# Nanobody variants against a Sphingomonas DUF6894 family protein

The target is a DUF6894 family protein from Sphingomonas, or possibly one domain of it.

Target sequence: MPRYRLHLRNEHIDSPDQEGVDLPDLHAARAMAVAGIRDVLAHEVQKGAIDLRGHVDITDDSGGVLETIQFRNAALVIGDSRPQSD

Starting nanobody, numbered sequentially along the chain: QVQLQESGGGLVQAGSSLRLACAATGSDFRIYLMGWYRQAPGKQRGMVAIILSDGDADYADSVKGRFTISRDNAKNTVYLQMNSLKPEDTATYYCHAVVRDLGSTRRVLHNYWGQGTQVTVSS

Predicted complex (target, then binder):
Amino acid sequence: MPRYRLHLRNEHIDSPDQEGVDLPDLHAARAMAVAGIRDVLAHEVQKGAIDLRGHVDITDDSGGVLETIQFRNAALVIGDSRPQSD
Amino acid sequence: QVQLQESGGGLVQAGSSLRLACAATGSDFRIYLMGWYRQAPGKQRGMVAIILSDGDADYADSVKGRFTISRDNAKNTVYLQMNSLKPEDTATYYCHAVVRDLGSTRRVLHNYWGQGTQVTVSS
């Protein structure tokens, strides 16, 4: 199985995945990146905040970026009648 | 350790339906991802459908609209409803899971595979 690294990045934190994970394909890697982002957002909402700034870079073991998943694209935001800014 | 047990394969005629099931058993694990892969003779194993614990699913283009993956989190079981089966769906179908060991000081993700179940679709 290919090895992927799922690097969490935002304005304040660069959290590299130094261990990596073996997954059968990029479909699985993308799903795991989305799951990881949702875990972060769920933890933050328990503290009263949702910060959608940030992304996960999915790389191969050599450091080549295969796909980037934005936090704002990892969950559907419903009820957004309030003004939004990026 | 997690064990995956598959069921529901068989020989059917084109246009028929089958329902595969895969039960995950074990202790002190969080299952992040479950899914189905298939391998026909002379082909590489390819993704059919995968599902996150929250129910969000993804499908291979060749099965969209015909196959539905679903999950019963209380039983750690994933199902694949296969409708409008075609001869090209003939393959060994493998259950897959990505699991985190919650009882370990290391937070390592593990892949588990079932033994496979044969689905044969005749014209």

Every structure and binding effect described here is predicted by computation, not measured.

## 1. Asp54 to Gly, Leu109 to Arg

With the nanobody's Asp54 changed to Gly and Leu109 to Arg, the variant scores far below its parent, the starting design. In the parent, Asp54 in CDR2 forms a salt bridge with target Arg38, and Leu109 in CDR3 rests against target Val21 and Met32. Glycine removes the charge pair, while arginine brings a charge to a hydrophobic patch. Either could explain the loss, and the variant cannot be placed reliably on the target.

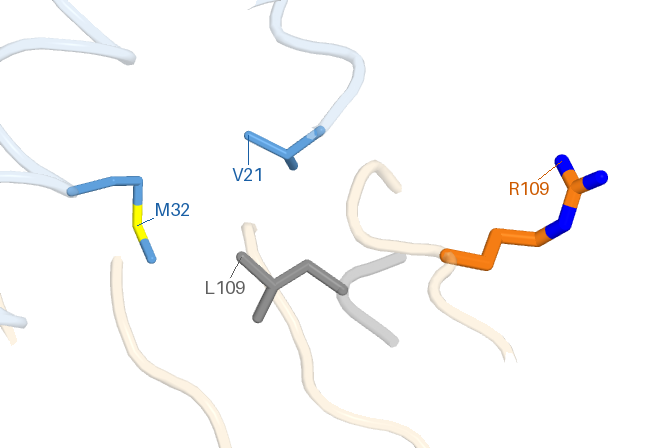
Leu109 to Arg (old side chain gray, new orange) near target Val21 and Met32 (blue), with the variant laid onto the parent's pose. The close-ups each come from a single predicted structure, whose polar contacts are dashed; the text counts only contacts that most of the models share.

## 2. Tyr32 to Pro

Changing Tyr32 to Pro in CDR1 is predicted to impair binding. The tyrosine lies against target Met32, whereas the proline meets target Ala35 and Asp39 in a shifted pose. The nanobody picks up contacts with target Ala35 and Met1, but its Leu33 leaves target Ala28 and its framework Tyr37 loses both packing and a hydrogen bond with target Asp25. These losses may outweigh the gains.

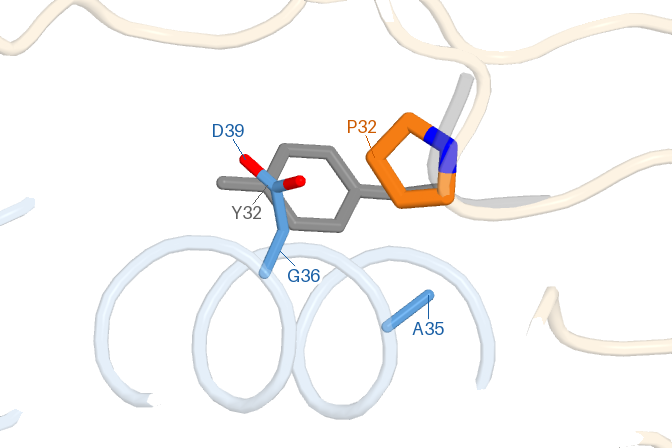
Tyr32 to Pro near target Ala35, Gly36 and Asp39, with the parent laid onto the new pose.

## 3. Tyr32 to Asp, Ile50 to Val, Asp54 to Arg

Together, Tyr32 to Asp, Ile50 to Val and Asp54 to Arg are computed to be strongly unfavorable. No dependable pose emerges, so only the parent's contacts offer clues. Aspartate replaces a ring that covers target Met32, valine shortens the CDR2 side chain touching target His27, and arginine puts a like charge where target Arg38 had an acidic partner.

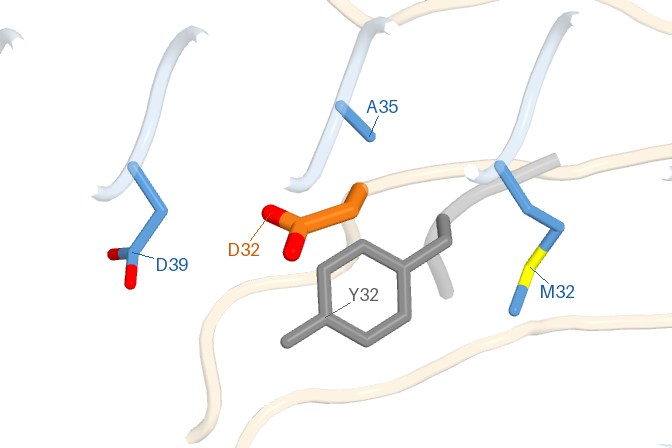
Tyr32 to Asp beside target Met32, Ala35 and Asp39.

## 4. Val99 to Ala, Thr105 to Ile, Leu109 to Pro

The CDR3 edits Val99 to Ala, Thr105 to Ile and Leu109 to Pro give a variant that is far inferior by the score. It adopts a different pose, in which Pro109 only grazes target Asp17 and the leucine's contacts with target Val21 and Met32 are gone. Ile105 brushes target Glu44, where threonine had no stable partner, and position 99 has none before or after. Losing the leucine's packing is a plausible cause, though not an isolated one.

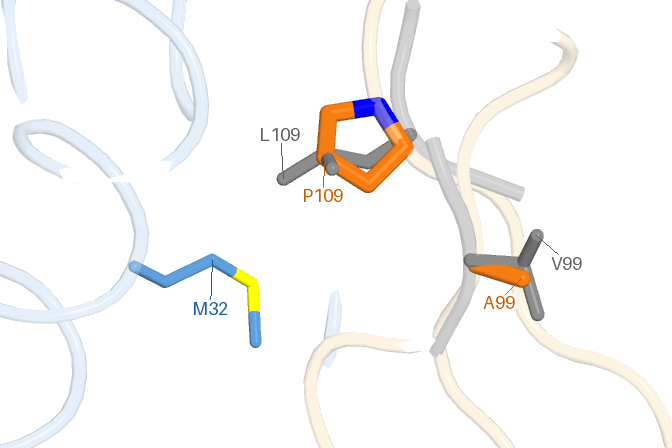
Leu109 to Pro and Val99 to Ala with target Met32, the parent laid onto the new pose.

## 5. Leu109 to Met

Leu109 to Met on its own scores below the parent. Methionine touches the same target residues, Val21 and Met32, so the contacts do not explain the drop. Its flexible, unbranched chain may fit this patch less snugly.

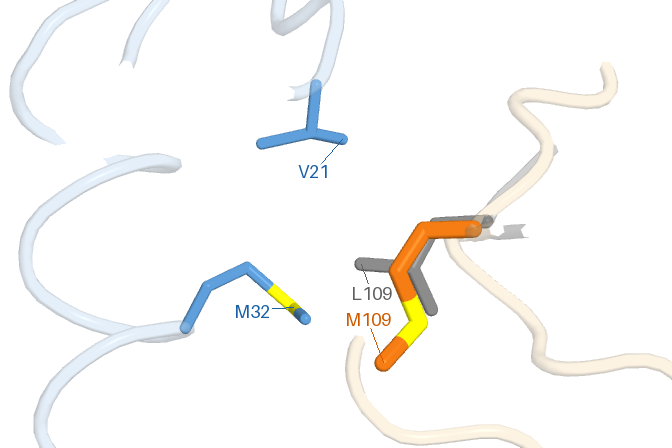
Leu109 to Met against target Val21 and Met32.

## 6. Tyr32 to Pro, Leu109 to Tyr

Pairing Tyr32 to Pro with Leu109 to Tyr is predicted to improve binding, and this variant becomes the parent. Pro32 here stays against target Met32, and Tyr109 takes over the leucine's contacts with target Val21 and Met32. In CDR2, Leu52 gains target Ala35 and Asp56 adds packing with target Arg38, although the salt bridge from nanobody Arg30 to target Asp39 is lost.

Since Pro32 alone is unfavorable in variant 2, the gain probably depends on Tyr109, whose broad ring may cover the hydrophobic patch better. Whether it also needs the proline is untested.

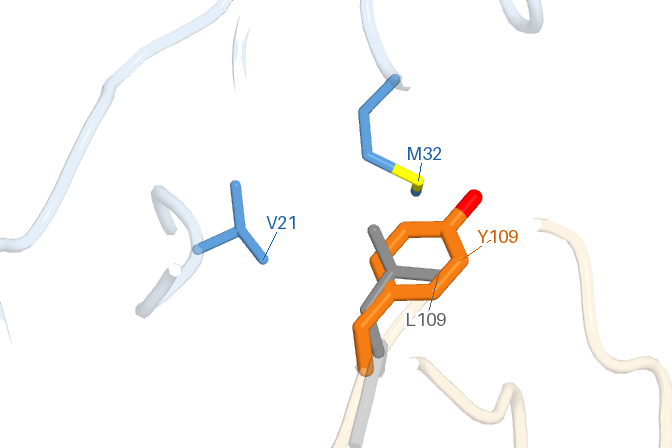
Leu109 to Tyr against target Val21 and Met32.

## 7. Asp54 to Glu, Asp58 to Gly, Arg107 to Pro

Adding Asp54 to Glu, Asp58 to Gly and Arg107 to Pro puts the variant far below the parent by the score. Its placement on the target is uncertain. In the parent, Asp58 in CDR2 only skims target His27 and Arg30, and Arg107 in CDR3 skims target Glu19, so glycine and proline may matter more for loop shape than for lost contacts. Glutamate keeps the charge that pairs with target Arg38 but could be too long.

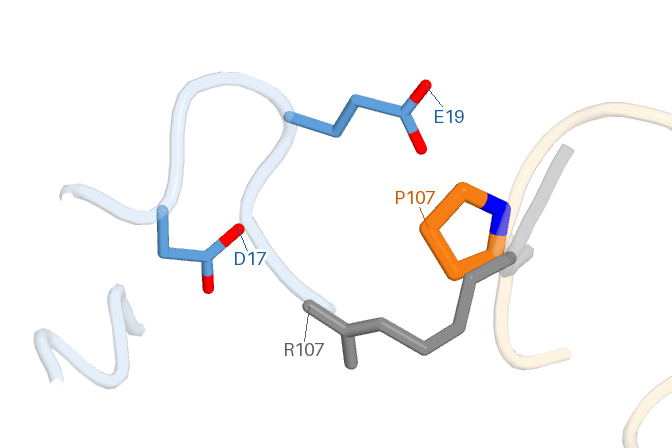
Arg107 to Pro near target Asp17 and Glu19, with the variant laid onto the parent's pose.

## 8. Asp56 to Phe, Arg106 to Phe, Arg107 to Ala

Asp56 to Phe, Arg106 to Phe and Arg107 to Ala are jointly predicted to impair binding severely. They remove the charges behind the parent's salt bridges from Asp56 to target Arg38 and from Arg106 in CDR3 to target Glu19, along with Arg107, which lightly touches the same glutamate. Nonpolar side chains are probably poor partners for these charged sites, and the model settles on no trustworthy pose.

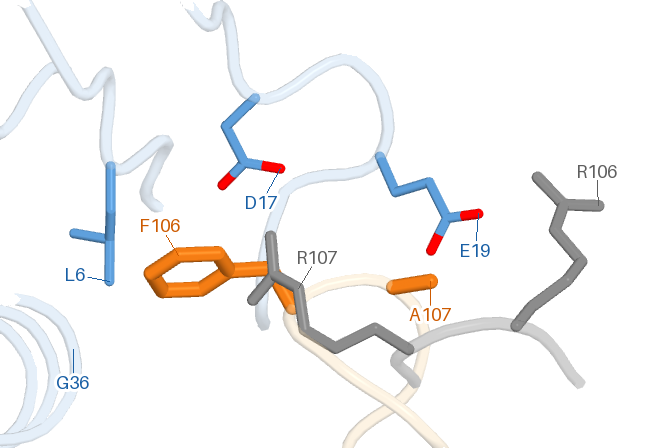
Arg106 to Phe and Arg107 to Ala with target Leu6, Asp17, Glu19 and Gly36, the variant laid onto the parent's pose.

## 9. Pro32 to Gly, Asp56 to Ile, Arg106 to Glu

The combination of Pro32 to Gly, Asp56 to Ile and Arg106 to Glu is much inferior by the score. The nanobody sits differently, with Gly32 hardly reaching target Met32 and Ile56 finding no lasting partner in place of target Arg38. Position 106 trades its salt bridge with target Glu19 for a backbone hydrogen bond with target Ser15. As in variant 8, the lost charge pairs are likely contributors.

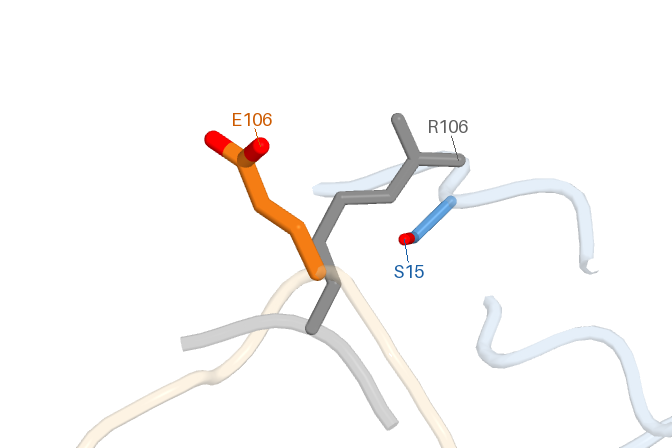
Arg106 to Glu near target Ser15, with the parent laid onto the new pose.

## 10. Asp28 to Asn, Val99 to Ala, Asp101 to Asn

Asp28 to Asn in CDR1, with Val99 to Ala and Asp101 to Asn in CDR3, is computed to be favorable, and all three edits carry forward. None of these positions holds a stable contact with the target before or after. Elsewhere, nanobody Arg30 regains its salt bridge with target Asp39 and Asp58 forms a hydrogen bond with target His27, while Tyr109 loses target Val21. The effect appears indirect, perhaps through loop shape or less negative charge facing a target rich in acidic residues, and no single edit can be credited.

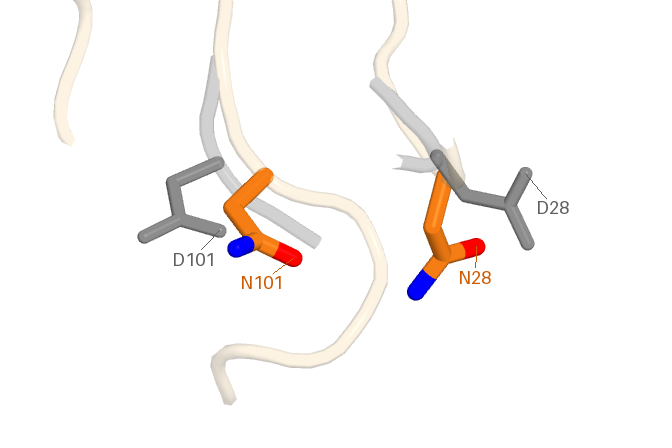
Asp28 to Asn and Asp101 to Asn, with no target residue close enough to be drawn.

## 11. Leu52 to Arg, Asp58 to Pro

With Leu52 to Arg and Asp58 to Pro, the variant scores well below its parent. The parent's Leu52 lies over target Ala31 and Ala35, a small nonpolar stretch of helix that seems ill suited to arginine, particularly with target Arg38 nearby. Proline cannot reproduce the aspartate's hydrogen bond with target His27 and may distort the backbone. The modelled pose is too uncertain to show which matters more.

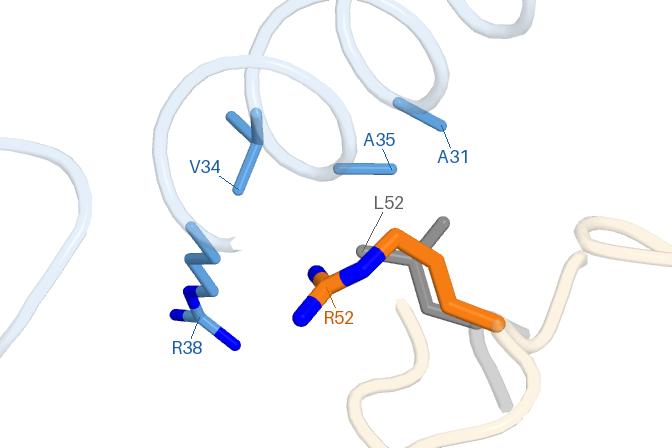
Leu52 to Arg beside target Ala31, Val34, Ala35 and Arg38.

## 12. Asn111 to Ser

The single CDR3 edit Asn111 to Ser is superior by the score and gives the new parent. Like asparagine, serine touches target Met1 and forms a hydrogen bond with the backbone of target Asp22. Nanobody Val108 now reaches target Glu19 and framework Trp113 reaches target Met1, while the hydrogen bond from Asp58 to target His27 disappears. The shorter side chain may let neighboring residues settle closer while keeping its own polar contact.

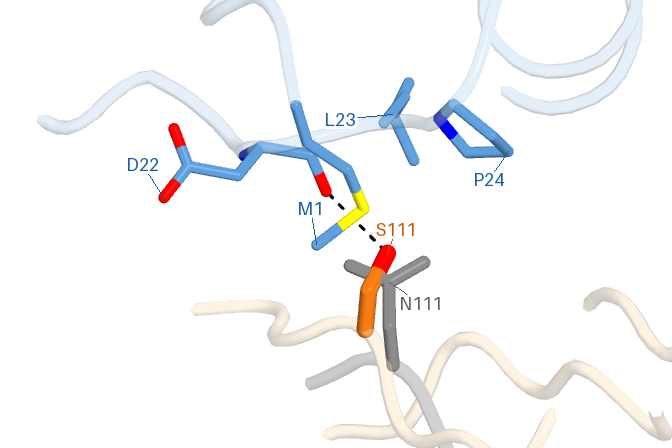
Asn111 to Ser among target Met1, Asp22, Leu23 and Pro24.

## 13. Ile50 to Met

Ile50 to Met scores about level with the parent, which keeps its isoleucine. Methionine preserves the contact with target His27 and extends to target Ala28. The site appears to accept either hydrophobic side chain, with no clear predicted benefit from the extra reach.

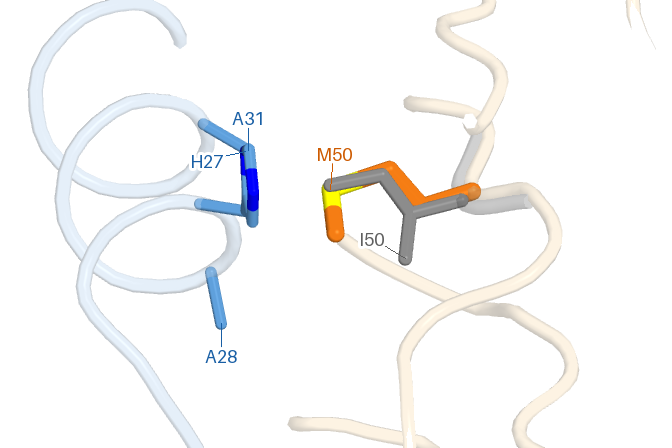
Ile50 to Met near target His27, Ala28 and Ala31.

## 14. Pro32 to Trp, Leu33 to Lys, Ser111 to Phe

Making Pro32 to Trp, Leu33 to Lys and Ser111 to Phe together is computed to be highly unfavorable. No reliable complex is predicted. Lysine puts a charge where the parent's CDR1 Leu33 nestles among target Ala28, Ala31 and Met32. Phenylalanine lacks the hydroxyl available for bonding to the backbone of target Asp22, and tryptophan adds bulk beside target Met32. Any of these could contribute.

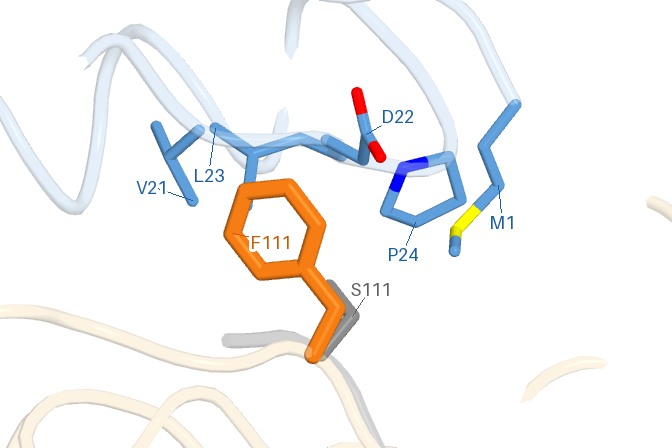
Ser111 to Phe near target Met1, Val21, Asp22, Leu23 and Pro24, with the variant laid onto the parent's pose.

## 15. Pro32 to His, Ile50 to Phe, Asp56 to Ser

A variant carrying Pro32 to His, Ile50 to Phe and Asp56 to Ser scores far below the parent. Serine gives up the salt bridge with target Arg38, phenylalanine may crowd target His27, and histidine offers target Met32 a more polar neighbor. These remain guesses, because the variant has no well-defined pose.

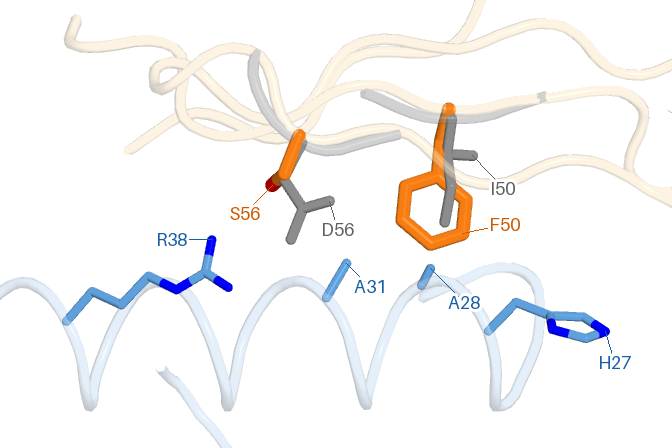
Ile50 to Phe and Asp56 to Ser with target His27, Ala28, Ala31 and Arg38, the variant laid onto the parent's pose.

## 16. Leu33 to Trp, Leu52 to Ile

Leu33 to Trp combined with Leu52 to Ile is predicted to impair binding greatly. In the parent, Leu33 meets target Ala28, Ala31 and Met32, and Leu52 meets target Ala31 and Ala35. Both replacements are hydrophobic, so shape is the likelier problem: tryptophan is much larger, and isoleucine branches closer to the backbone. No convincing pose is available to confirm this.

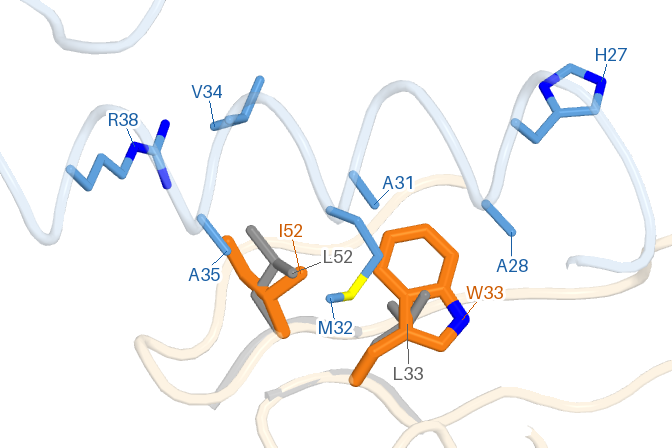
Leu33 to Trp and Leu52 to Ile along target His27, Ala28, Ala31, Met32, Val34, Ala35 and Arg38, with the variant laid onto the parent's pose.

## The resulting design

Variant 12 is the best overall, scoring far above the start with a confidently predicted interface. It carries Asp28 to Asn, Tyr32 to Pro, Val99 to Ala, Asp101 to Asn, Leu109 to Tyr and Asn111 to Ser.

Final sequence: QVQLQESGGGLVQAGSSLRLACAATGSNFRIPLMGWYRQAPGKQRGMVAIILSDGDADYADSVKGRFTISRDNAKNTVYLQMNSLKPEDTATYYCHAVARNLGSTRRVYHSYWGQGTQVTVSS

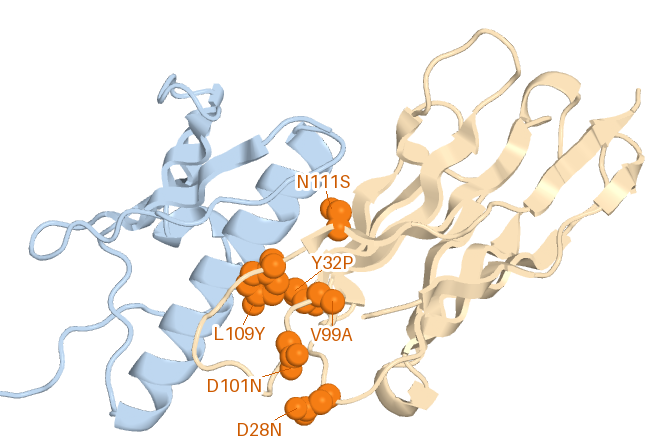
The final complex, with the target pale blue, the nanobody pale orange and the side chains that differ from the start as orange spheres.

## What the target wants from a binder

The predictions favor close-fitting hydrophobic side chains along the target helix from His27 to Ala35. The nanobody supplies leucines at 33 and 52, Met47, and isoleucine or methionine at 50. Its Pro32, Val98 and Tyr109 gather around target Met32, with the proline favorable only in combination with that tyrosine. Target Arg38 pairs with the nanobody's aspartates at 54 and 56.

Along the neighboring target loop, the favored design places Val108 at target Glu19, Tyr109 at target Val21, and a small polar Ser111 at the backbone of target Asp22. Nanobody Tyr37, His96 and Trp113 surround target Pro24, and Tyr37 also forms a hydrogen bond with target Asp25, though none of these is varied.

The predictions argue against methionine at nanobody position 109. They also disfavor variants that put charges on the hydrophobic contacts, place large rings at 33, 50 or 111, or replace Asp54, Asp56 or Arg106. Those changes always come with other edits, so they are cautions rather than firm rules for single positions.